The target is an MD-2-related lipid-recognition domain-containing protein from ticks of the subfamily Rhipicephalinae. Its site has two main parts. One runs from a strand carrying Glu56 and Ser58 into a loop containing Ala60, Tyr61, Val62 and Gly63. The other is a short helix of Asp117, Leu118 and Tyr119, followed by Ile120 and Glu121.

REPLACE

The target sequence is: MYDTDSLPPKHENPDDDVITVSDLKIYNAVVGGQMSLEYTMDVTEEIEDGPLAVFEMSSAYVGLPCFEDNFGSCTYRMCEGTSDVEKQIGAPWNNECPIPPGTYHSYLNVTIPSMADLYIEESRLYVEVEYSNSEEYLGCVEFGATVEGA

The starting design, a 91-residue minibinder, is: GIYYINLNKEEMKIMADKIEELVEKGIIPVLPKTRKVILKILEELKKKENVEIKITEEEEGIILKFKPIDEKGKELPFLRLPKEAVKKLFQ

Backbone model:
């Protein structure tokens, strides 16, 4: 039975995320090689303009910087991005906003630069991606990878 | 919990010197390759006039995220400190 005296604020309920990522799989996480991610993204409402995927990568003791907008703690445009990574992120919606609501299957190939090895300890890479639009939270996902050759 | 503190240049130098000592003593048990990275990060932070530090508590330690406040500064990579280091740093 529900309690009508304590309804939560509309935008503070995490189950109302506009973007939800599921079925995330990681392949070939090797320093100096090409790592592949595949995942499903569910979008519950149209996303109009300027959505960003904000990556935060870290290992045991230190966060990784952004390496030339291709790997690490980088911010990527989800629409109209011009980098190789940005184009891959935006491919399911033709790299164009608005992004219609729907279920999208995404694939991302990124090179792990050799310099990233300086930051990676215990063969562990932790990744958090926050999706936002004009500083408005849309969703997030966290995952880890074991990185070989680190 | 999440805490914010602001350090001026002198205060940042004191904190950075303490972290460097914890690395040297092995209380923050980084490999030699990562030690150089951490020392470089700390040297850059010592040059900033003001730094905001976001302190996030974890089950096994804390995360320190550094954000220089001046117009020329960029947010720098963050550091994770294990429990043993936290005790020494804030003692």
């Amino acid at each position: 039975m529900y309690d009508t005296d304590s309804l939560p604020p509309k935008h503070e309920n995490p189950d109302d995320d506009v973007i939800t990522v599921s079925d995330l799989k990681i392949y070939n996480a090797v320093v100096g090689g090409q790592m592949s991610l595949e995942y499903t993204m569910d979008v519950t409402e149209e996303i109009e303009d300027g959505p960003l995927a904000v990556f935060e990568m870290s290992s045991a003791y230190v966060g990784l910087p952004c390496f030339e907008d291709n790997f690490g703690s980088c911010t990527y445009r989800m629409c109209e991005g011009t980098s190789d990574v940005e184009k891959q992120i935006g491919a399911p919606w033709n790299n164009e906003c608005p992004i219609p609501p729907g279920t999208y299957h995404s694939y991302l190939n990124v090179t792990i630069p050799s310099m990233a090895d300086l930051y990676i300890e215990e063969s562990r890479l932790y990744v958090e991606v926050e999706y936002s639009n004009s500083e408005e939270y849309l969703g997030c996902v966290e995952f880890g990878a074991t990185v070989e050759g680190a | 919990g999440i805490y914010y503190i602001n350090l001026n240049k002198e205060e940042m130098k004191i904190m950075a010197d303490k972290i460097e000592e914890l690395v040297e003593k092995g209380i923050i048990p980084v490999l030699p390759k990562t030690r150089k990275v951490i020392l470089k990060i700390l040297e850059e932070l010592k040059k900033k006039e003001n730094v905001e530090i976001k302190i996030t508590e974890e089950e096994e330690g804390i995360i320190l995220k550094f954000k220089p406040i001046d117009e020329k500064g960029k947010e720098l990579p963050f550091l994770r400190l294990p429990k043993e280091a936290v005790k020494k740093l804030f003692q």

All structures and outcomes here are unverified predictions, computed rather than measured. Each trial mutates the best binder so far, called the reference, and is compared with it.

## Trial 1: T34N

Would T34N be expected to raise or lower binding?

Prediction: Lower it, most likely by a lot.

In the binder's second helix, Thr34 hydrogen bonds to the target's Leu118 backbone and to Glu121, which it also rests against. With asparagine, the model finds no reliable binding pose. Asparagine is polar too, but its amide may not reproduce the fit of threonine's compact, branched side chain.

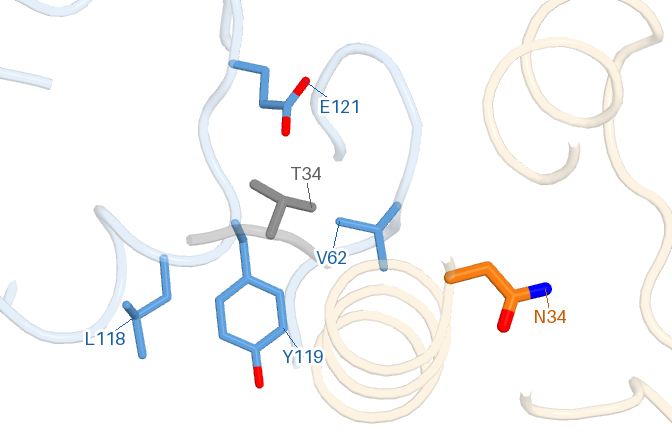
T34N laid onto the reference pose near Val62, Leu118, Tyr119 and Glu121, with the old side chain gray, the new one orange and target residues blue. Each close-up shows one of several predicted models, with close polar atoms joined by dashes; the description keeps to bonds found in a majority of the models.

## Trial 2: V30A

What is the predicted net effect of V30A on binding?

Prediction: A net gain.

Binder loop residue 30 lies against the target's Tyr61 as either valine or alanine, while the binder's Leu79 loses contact with target Val62. The contacts offer no clear explanation, though a smaller side chain may let the loop settle more comfortably. V30A joins the reference.

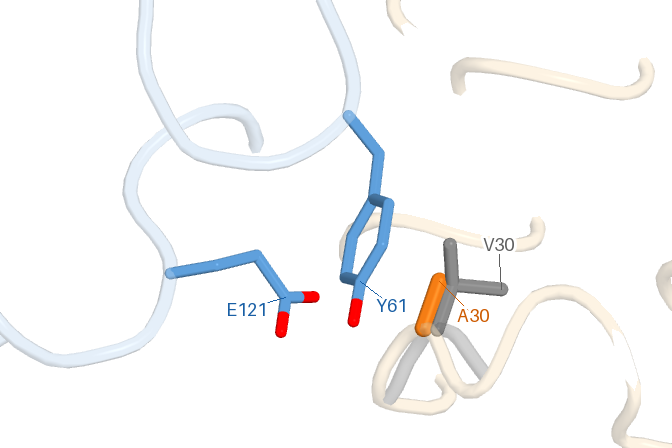
V30A beside the target's Tyr61 and Glu121.

## Trial 3: K40E

Would ordering K40E be expected to give me a better binder?

Prediction: No, a worse one.

Neither lysine nor glutamate at this position in the binder's second helix touches the target consistently, yet the pose shifts. Reversing the charge could be unfavorable near an acidic site, but no direct contact confirms that.

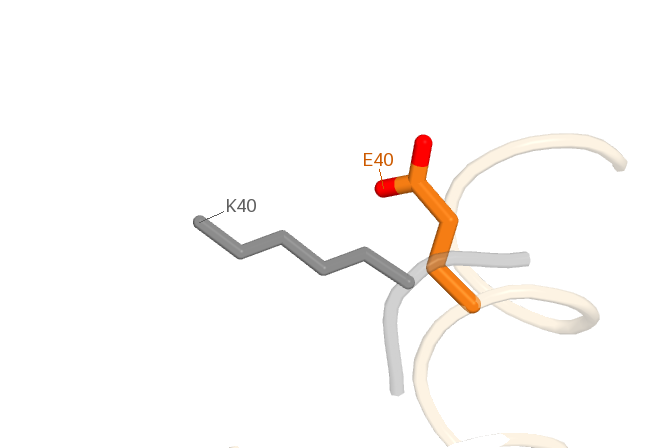
K40E, with no target residue close enough to draw.

## Trial 4: E57P+I63K

Is E57P+I63K predicted to bind more strongly or more weakly than the reference?

Prediction: More strongly.

Ile63, in the binder's third strand, has no lasting target contact, whereas Lys63 forms a salt bridge with the target's Glu56. Position 57, in the second strand, stays off the interface before and after. The new charge pair is a plausible cause, although the mutations are not tested separately. Both are carried forward.

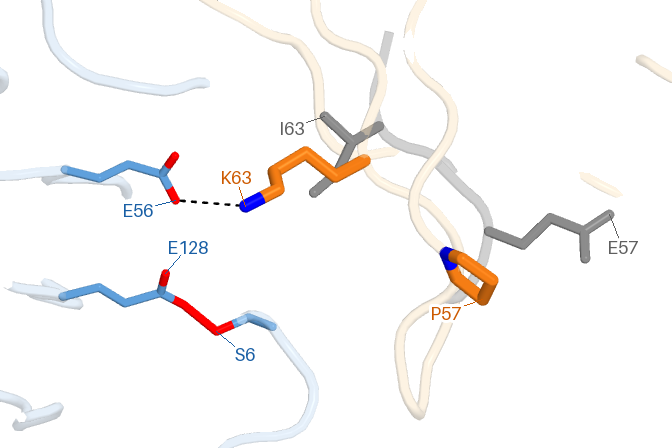
E57P+I63K with the target's Ser6, Glu56 and Glu128.

## Trial 5: V37K

Does the model expect V37K to make this a better or a worse binder?

Prediction: A much worse binder.

Val37, in the binder's second helix, nestles against the target's Leu118 and Tyr119. Lysine keeps those neighbors and reaches Val62, but puts a long, charged side chain among hydrophobic ones. It probably disturbs the fit: the binder's Leu31 and Thr34 lose hydrogen bonds to target Glu121 and Leu118, respectively.

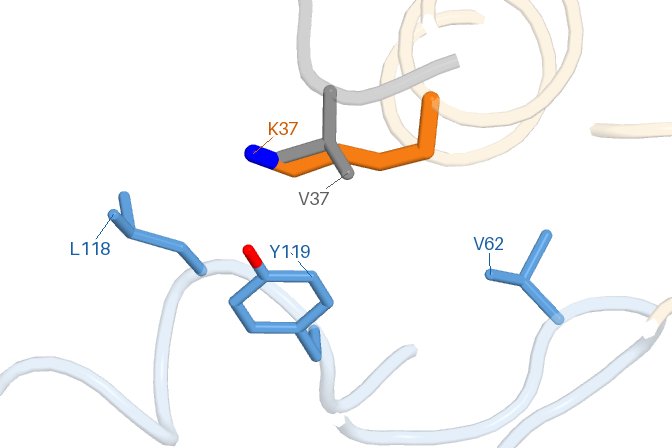
V37K among the target's Val62, Leu118 and Tyr119.

## Trial 6: I28F+P77S

How is I28F+P77S predicted to affect complex formation?

Prediction: Complex formation is strongly disfavored.

Both positions are in binder loops. Phe28 leans on the target's Tyr61, as Ile28 does, while Ser77 gives up proline's light contact with target Gly63, Pro65 and Tyr119. The pose shifts. Extra bulk at 28 or lost rigidity at 77 could be responsible.

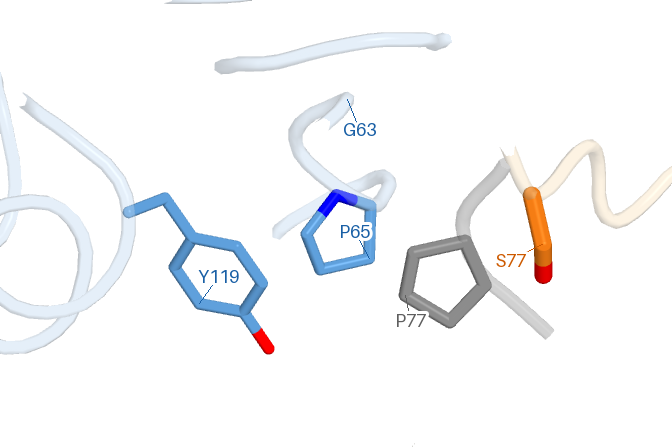
P77S near the target's Gly63, Pro65 and Tyr119.

## Trial 7: K65Q

Relative to the reference, should we expect K65Q to raise or lower binding?

Prediction: Neither; binding likely stays about the same.

Lys65, in the binder's third strand, forms a salt bridge with the target's Glu56, which neutral glutamine only grazes. The binder's Lys63 also pairs with Glu56, perhaps making a second positive charge dispensable. The reference keeps Lys65.

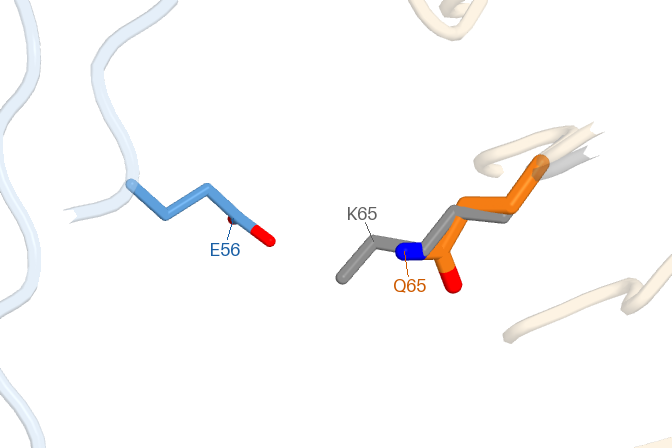
K65Q next to the target's Glu56.

## Trial 8: L7K+A30L

What net effect is L7K+A30L expected to have on binding?

Prediction: A net loss.

Position 7, in the binder's first strand, makes no regular target contact with either residue. In the loop, Ala30 sits against the target's Tyr61, but Leu30 only brushes Tyr61, Val62 and Glu121, and the binder's Ile28 loses Tyr61. A preference for small residues at 30 would fit trial 2, though L7K could also unsettle the fold.

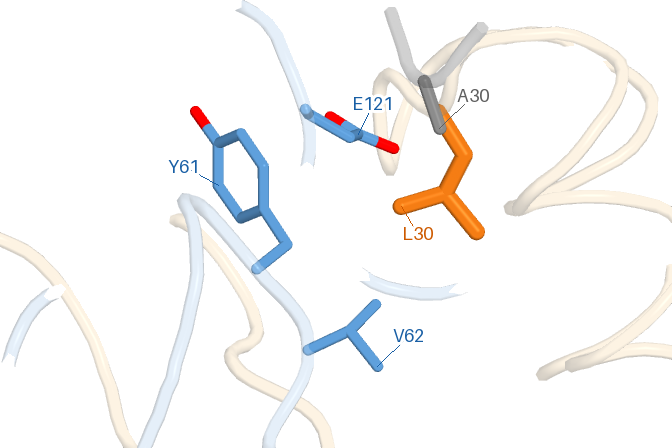
A30L near the target's Tyr61, Val62 and Glu121.

## Trial 9: R80L

If I order R80L, does the model expect a better binder?

Prediction: No, an equivalent one.

Arg80, in the binder's fourth strand, hydrogen bonds to the target's Ser58 and Ser59 backbone and lies against Ala60 and Tyr61. Leucine keeps only the Tyr61 packing and a backbone-to-backbone hydrogen bond with that residue. Those may be the contacts that count, although a new salt bridge between binder Glu58 and target Lys10 could be compensating. Arg80 stays.

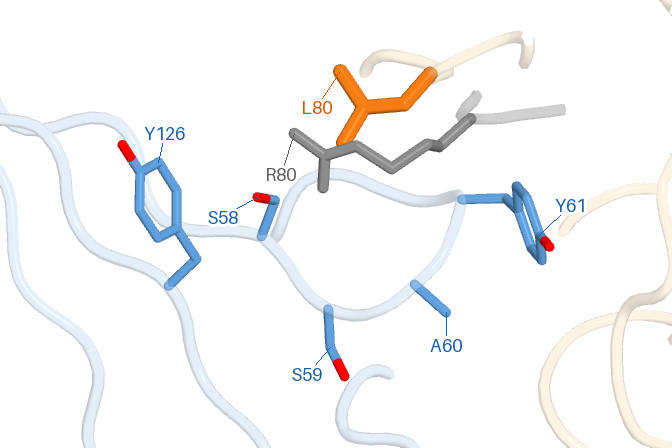
R80L with the target's Ser58, Ser59, Ala60, Tyr61 and Tyr126.

## Trial 10: L31G

Is the L31G variant a stronger or a weaker binder in the model?

Prediction: Stronger.

Leu31, in the loop before the binder's second helix, rests on the target's Glu121 and hydrogen bonds to it through the backbone. Glycine hardly touches Glu121, and the pose shifts. The binder's Lys33 gains packing and a backbone hydrogen bond with Glu121, while Thr34 loses its bond to target Leu118 and meets Ala60.

Glycine's small size and flexibility may let the helix seat better, so a lost contact need not be costly. L31G joins the reference.

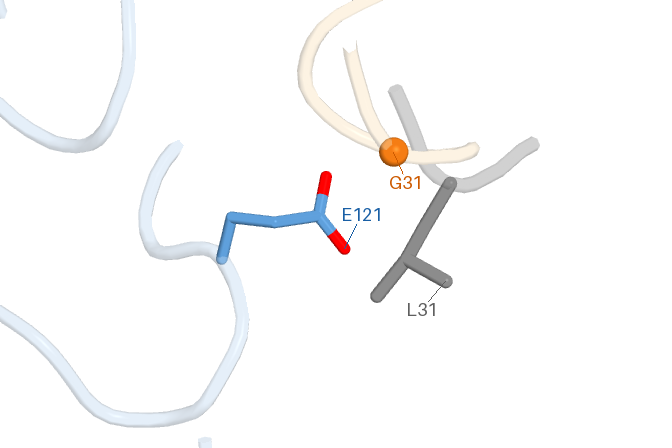
L31G beside the target's Glu121.

## Trial 11: K33R

Is K33R predicted to turn the reference into a better or a worse binder?

Prediction: A worse binder.

Lys33, in the binder's second helix, forms a salt bridge with the target's Asp117, hydrogen bonds to the Asp117 and Ile120 backbones, and engages Glu121. Arginine keeps the salt bridge and touches Leu118, but loses the rest as the pose shifts. Charge alone seems insufficient: lysine's compact tip probably suits these backbone oxygens better than arginine's broad, flat one.

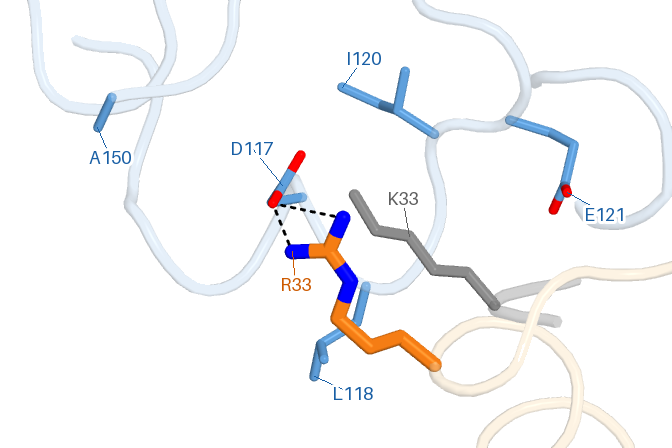
K33R with the target's Asp117, Leu118, Ile120, Glu121 and Ala150.

## Trial 12: P29M+T34V

What does the model predict for complex formation with P29M+T34V?

Prediction: It is heavily disfavored.

The binder's loop residue Pro29 packs against the target's Tyr61, whereas Met29 makes a backbone hydrogen bond to it. Thr34 touches target Ala60, Tyr61 and Val62 and hydrogen bonds to Glu121. Val34 contacts Val62, Tyr119 and Glu121 without those bonds, in a shifted pose. Alongside trial 1, this suggests that threonine's hydroxyl and shape both matter, though P29M may share the blame.

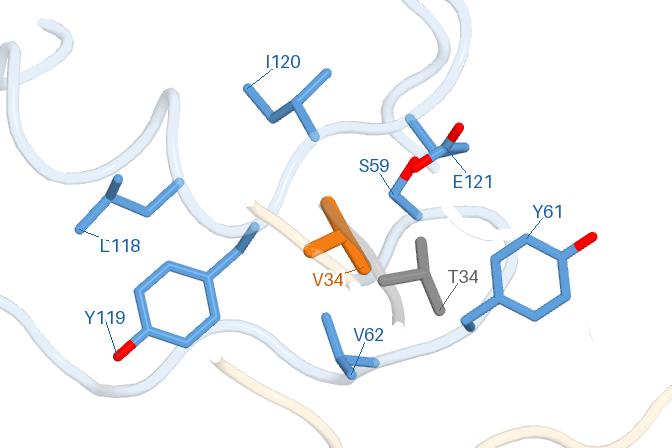
T34V among target residues including Tyr61, Val62, Tyr119 and Glu121.

## Trial 13: G31Y+V37M

Is G31Y+V37M expected to raise or lower binding?

Prediction: Lower it, likely by a wide margin.

Where the binder's Gly31 just skims the target's Glu121, tyrosine presses against Ala60, Glu121 and Glu122. Met37 keeps valine's target partners, Val62 and Tyr119. Elsewhere, binder Phe78 loses target Glu56, and binder Leu79 loses Tyr61. Added bulk at either position may push other parts of the interface apart.

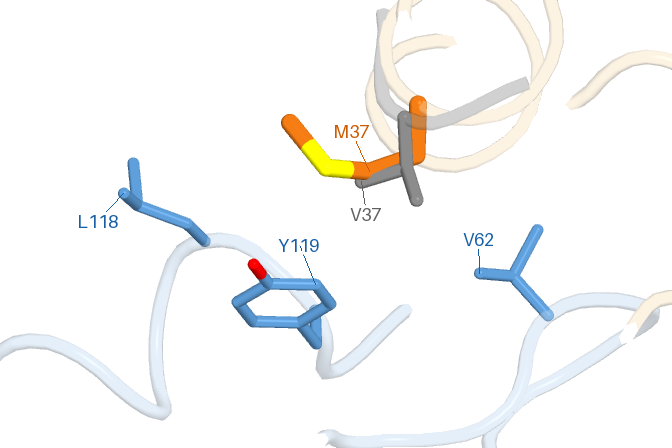
V37M with the target's Val62, Leu118 and Tyr119.

## Trial 14: P29L+P32V

What is the modelled net effect of P29L+P32V on binding?

Prediction: A large net loss.

Leu29 retains only a trace of Pro29's contact with the target's Tyr61. Position 32, at the start of the binder's second helix, touches target Glu121 lightly either way, but neighboring Lys33 stops packing against Glu121. Proline restricts the backbone, so removing two may loosen this segment; their separate contributions are unknown.

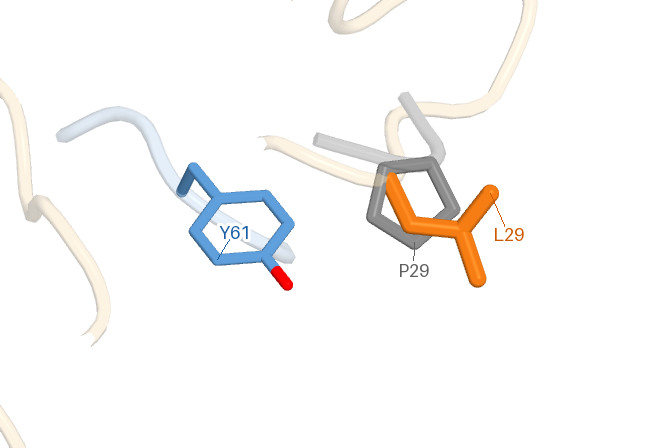
P29L beside the target's Tyr61.

## Trial 15: L79F

Would an order for L79F be expected to deliver a better binder?

Prediction: No, a worse one.

Leu79, in the binder's fourth strand, fits against the target's Tyr61. Phenylalanine makes only glancing contact with Tyr61 and Val62. It is hydrophobic too, but its rigid ring presumably matches this surface less well.

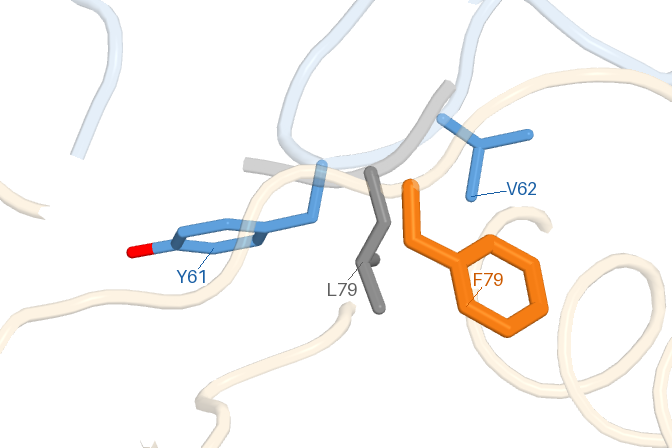
L79F near the target's Tyr61 and Val62.

## Trial 16: E20K

Is E20K predicted to be a stronger or a weaker binder than the reference?

Prediction: Neither, about on par.

Position 20, in the binder's first helix, has no persistent target contact with either charge. Adding positive charge here appears to offer nothing, and Glu20 stays.

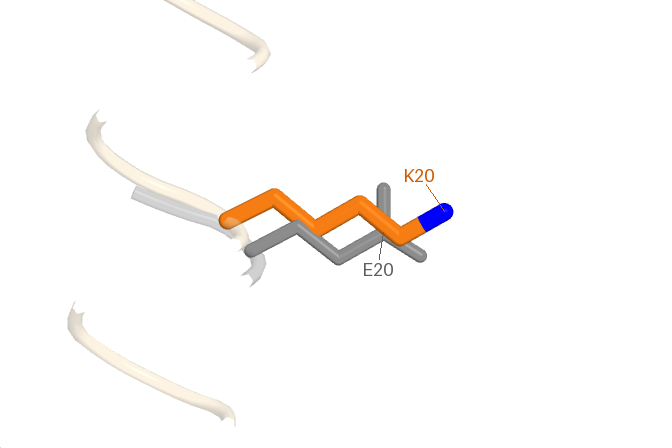
E20K, with no target residue within drawing range.

## Trial 17: K9Q

Does K9Q make for a better or a worse predicted binder?

Prediction: Neither; it stays comparable.

Lysine and glutamine at position 9, also in the binder's first helix, both stay clear of the target, which likely explains the indifference. The reference is unchanged.

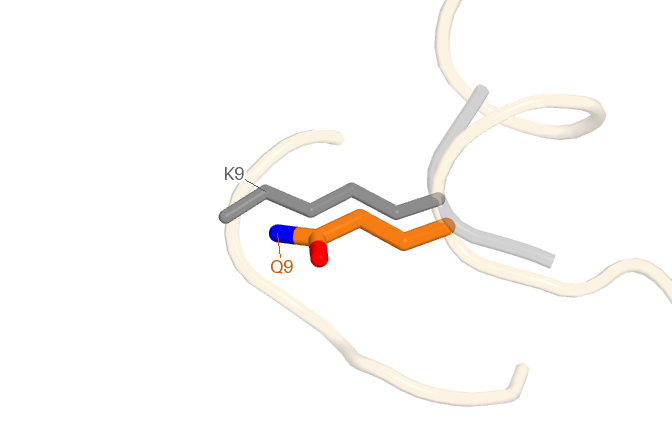
K9Q, with no target residue near enough to show.

## What the target wants

The best design comes from trial 10 and carries V30A+L31G+E57P+I63K. It is predicted to bind far better than the starting design, with a confidently modelled interface.

Its sequence is: GIYYINLNKEEMKIMADKIEELVEKGIIPAGPKTRKVILKILEELKKKENVEIKITPEEEGIKLKFKPIDEKGKELPFLRLPKEAVKKLFQ

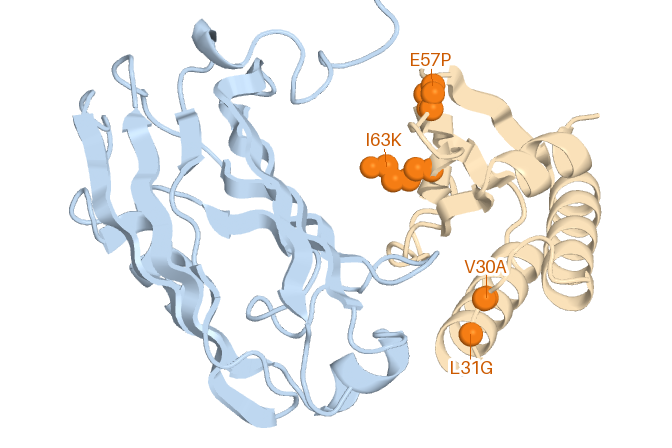
The final complex, with the target pale blue, the binder pale orange and side chains that differ from the start as orange spheres.

The predictions favor a binder that surrounds the target's Tyr61 and Val62 with well-fitted nonpolar side chains. Binder Ile28, Pro29, Leu79 and Pro82 meet Tyr61, while Val37 and Ile38 meet Val62. Backbone hydrogen bonds from binder Phe78 to target Gly63, and from binder residue 80 to Tyr61, secure the same loop. Position 80 accepts arginine or leucine.

At the target's acidic residues, the predictions favor precise polar partners: Lys33 for Asp117 and nearby backbone oxygens, Thr34 for Glu121, and a lysine within reach of Glu56. With Lys63 present, Lys65 appears optional. Small residues, Ala30 and Gly31, are preferred in the loop leading into the second helix.

The predictions argue against lysine at 37, asparagine at 34 and glutamate at 40, and even against the conservative swaps K33R and L79F. Enlarging residues 30, 31 or 37 or replacing the prolines at 29, 32 and 77 also looks risky, although that evidence comes largely from paired mutations.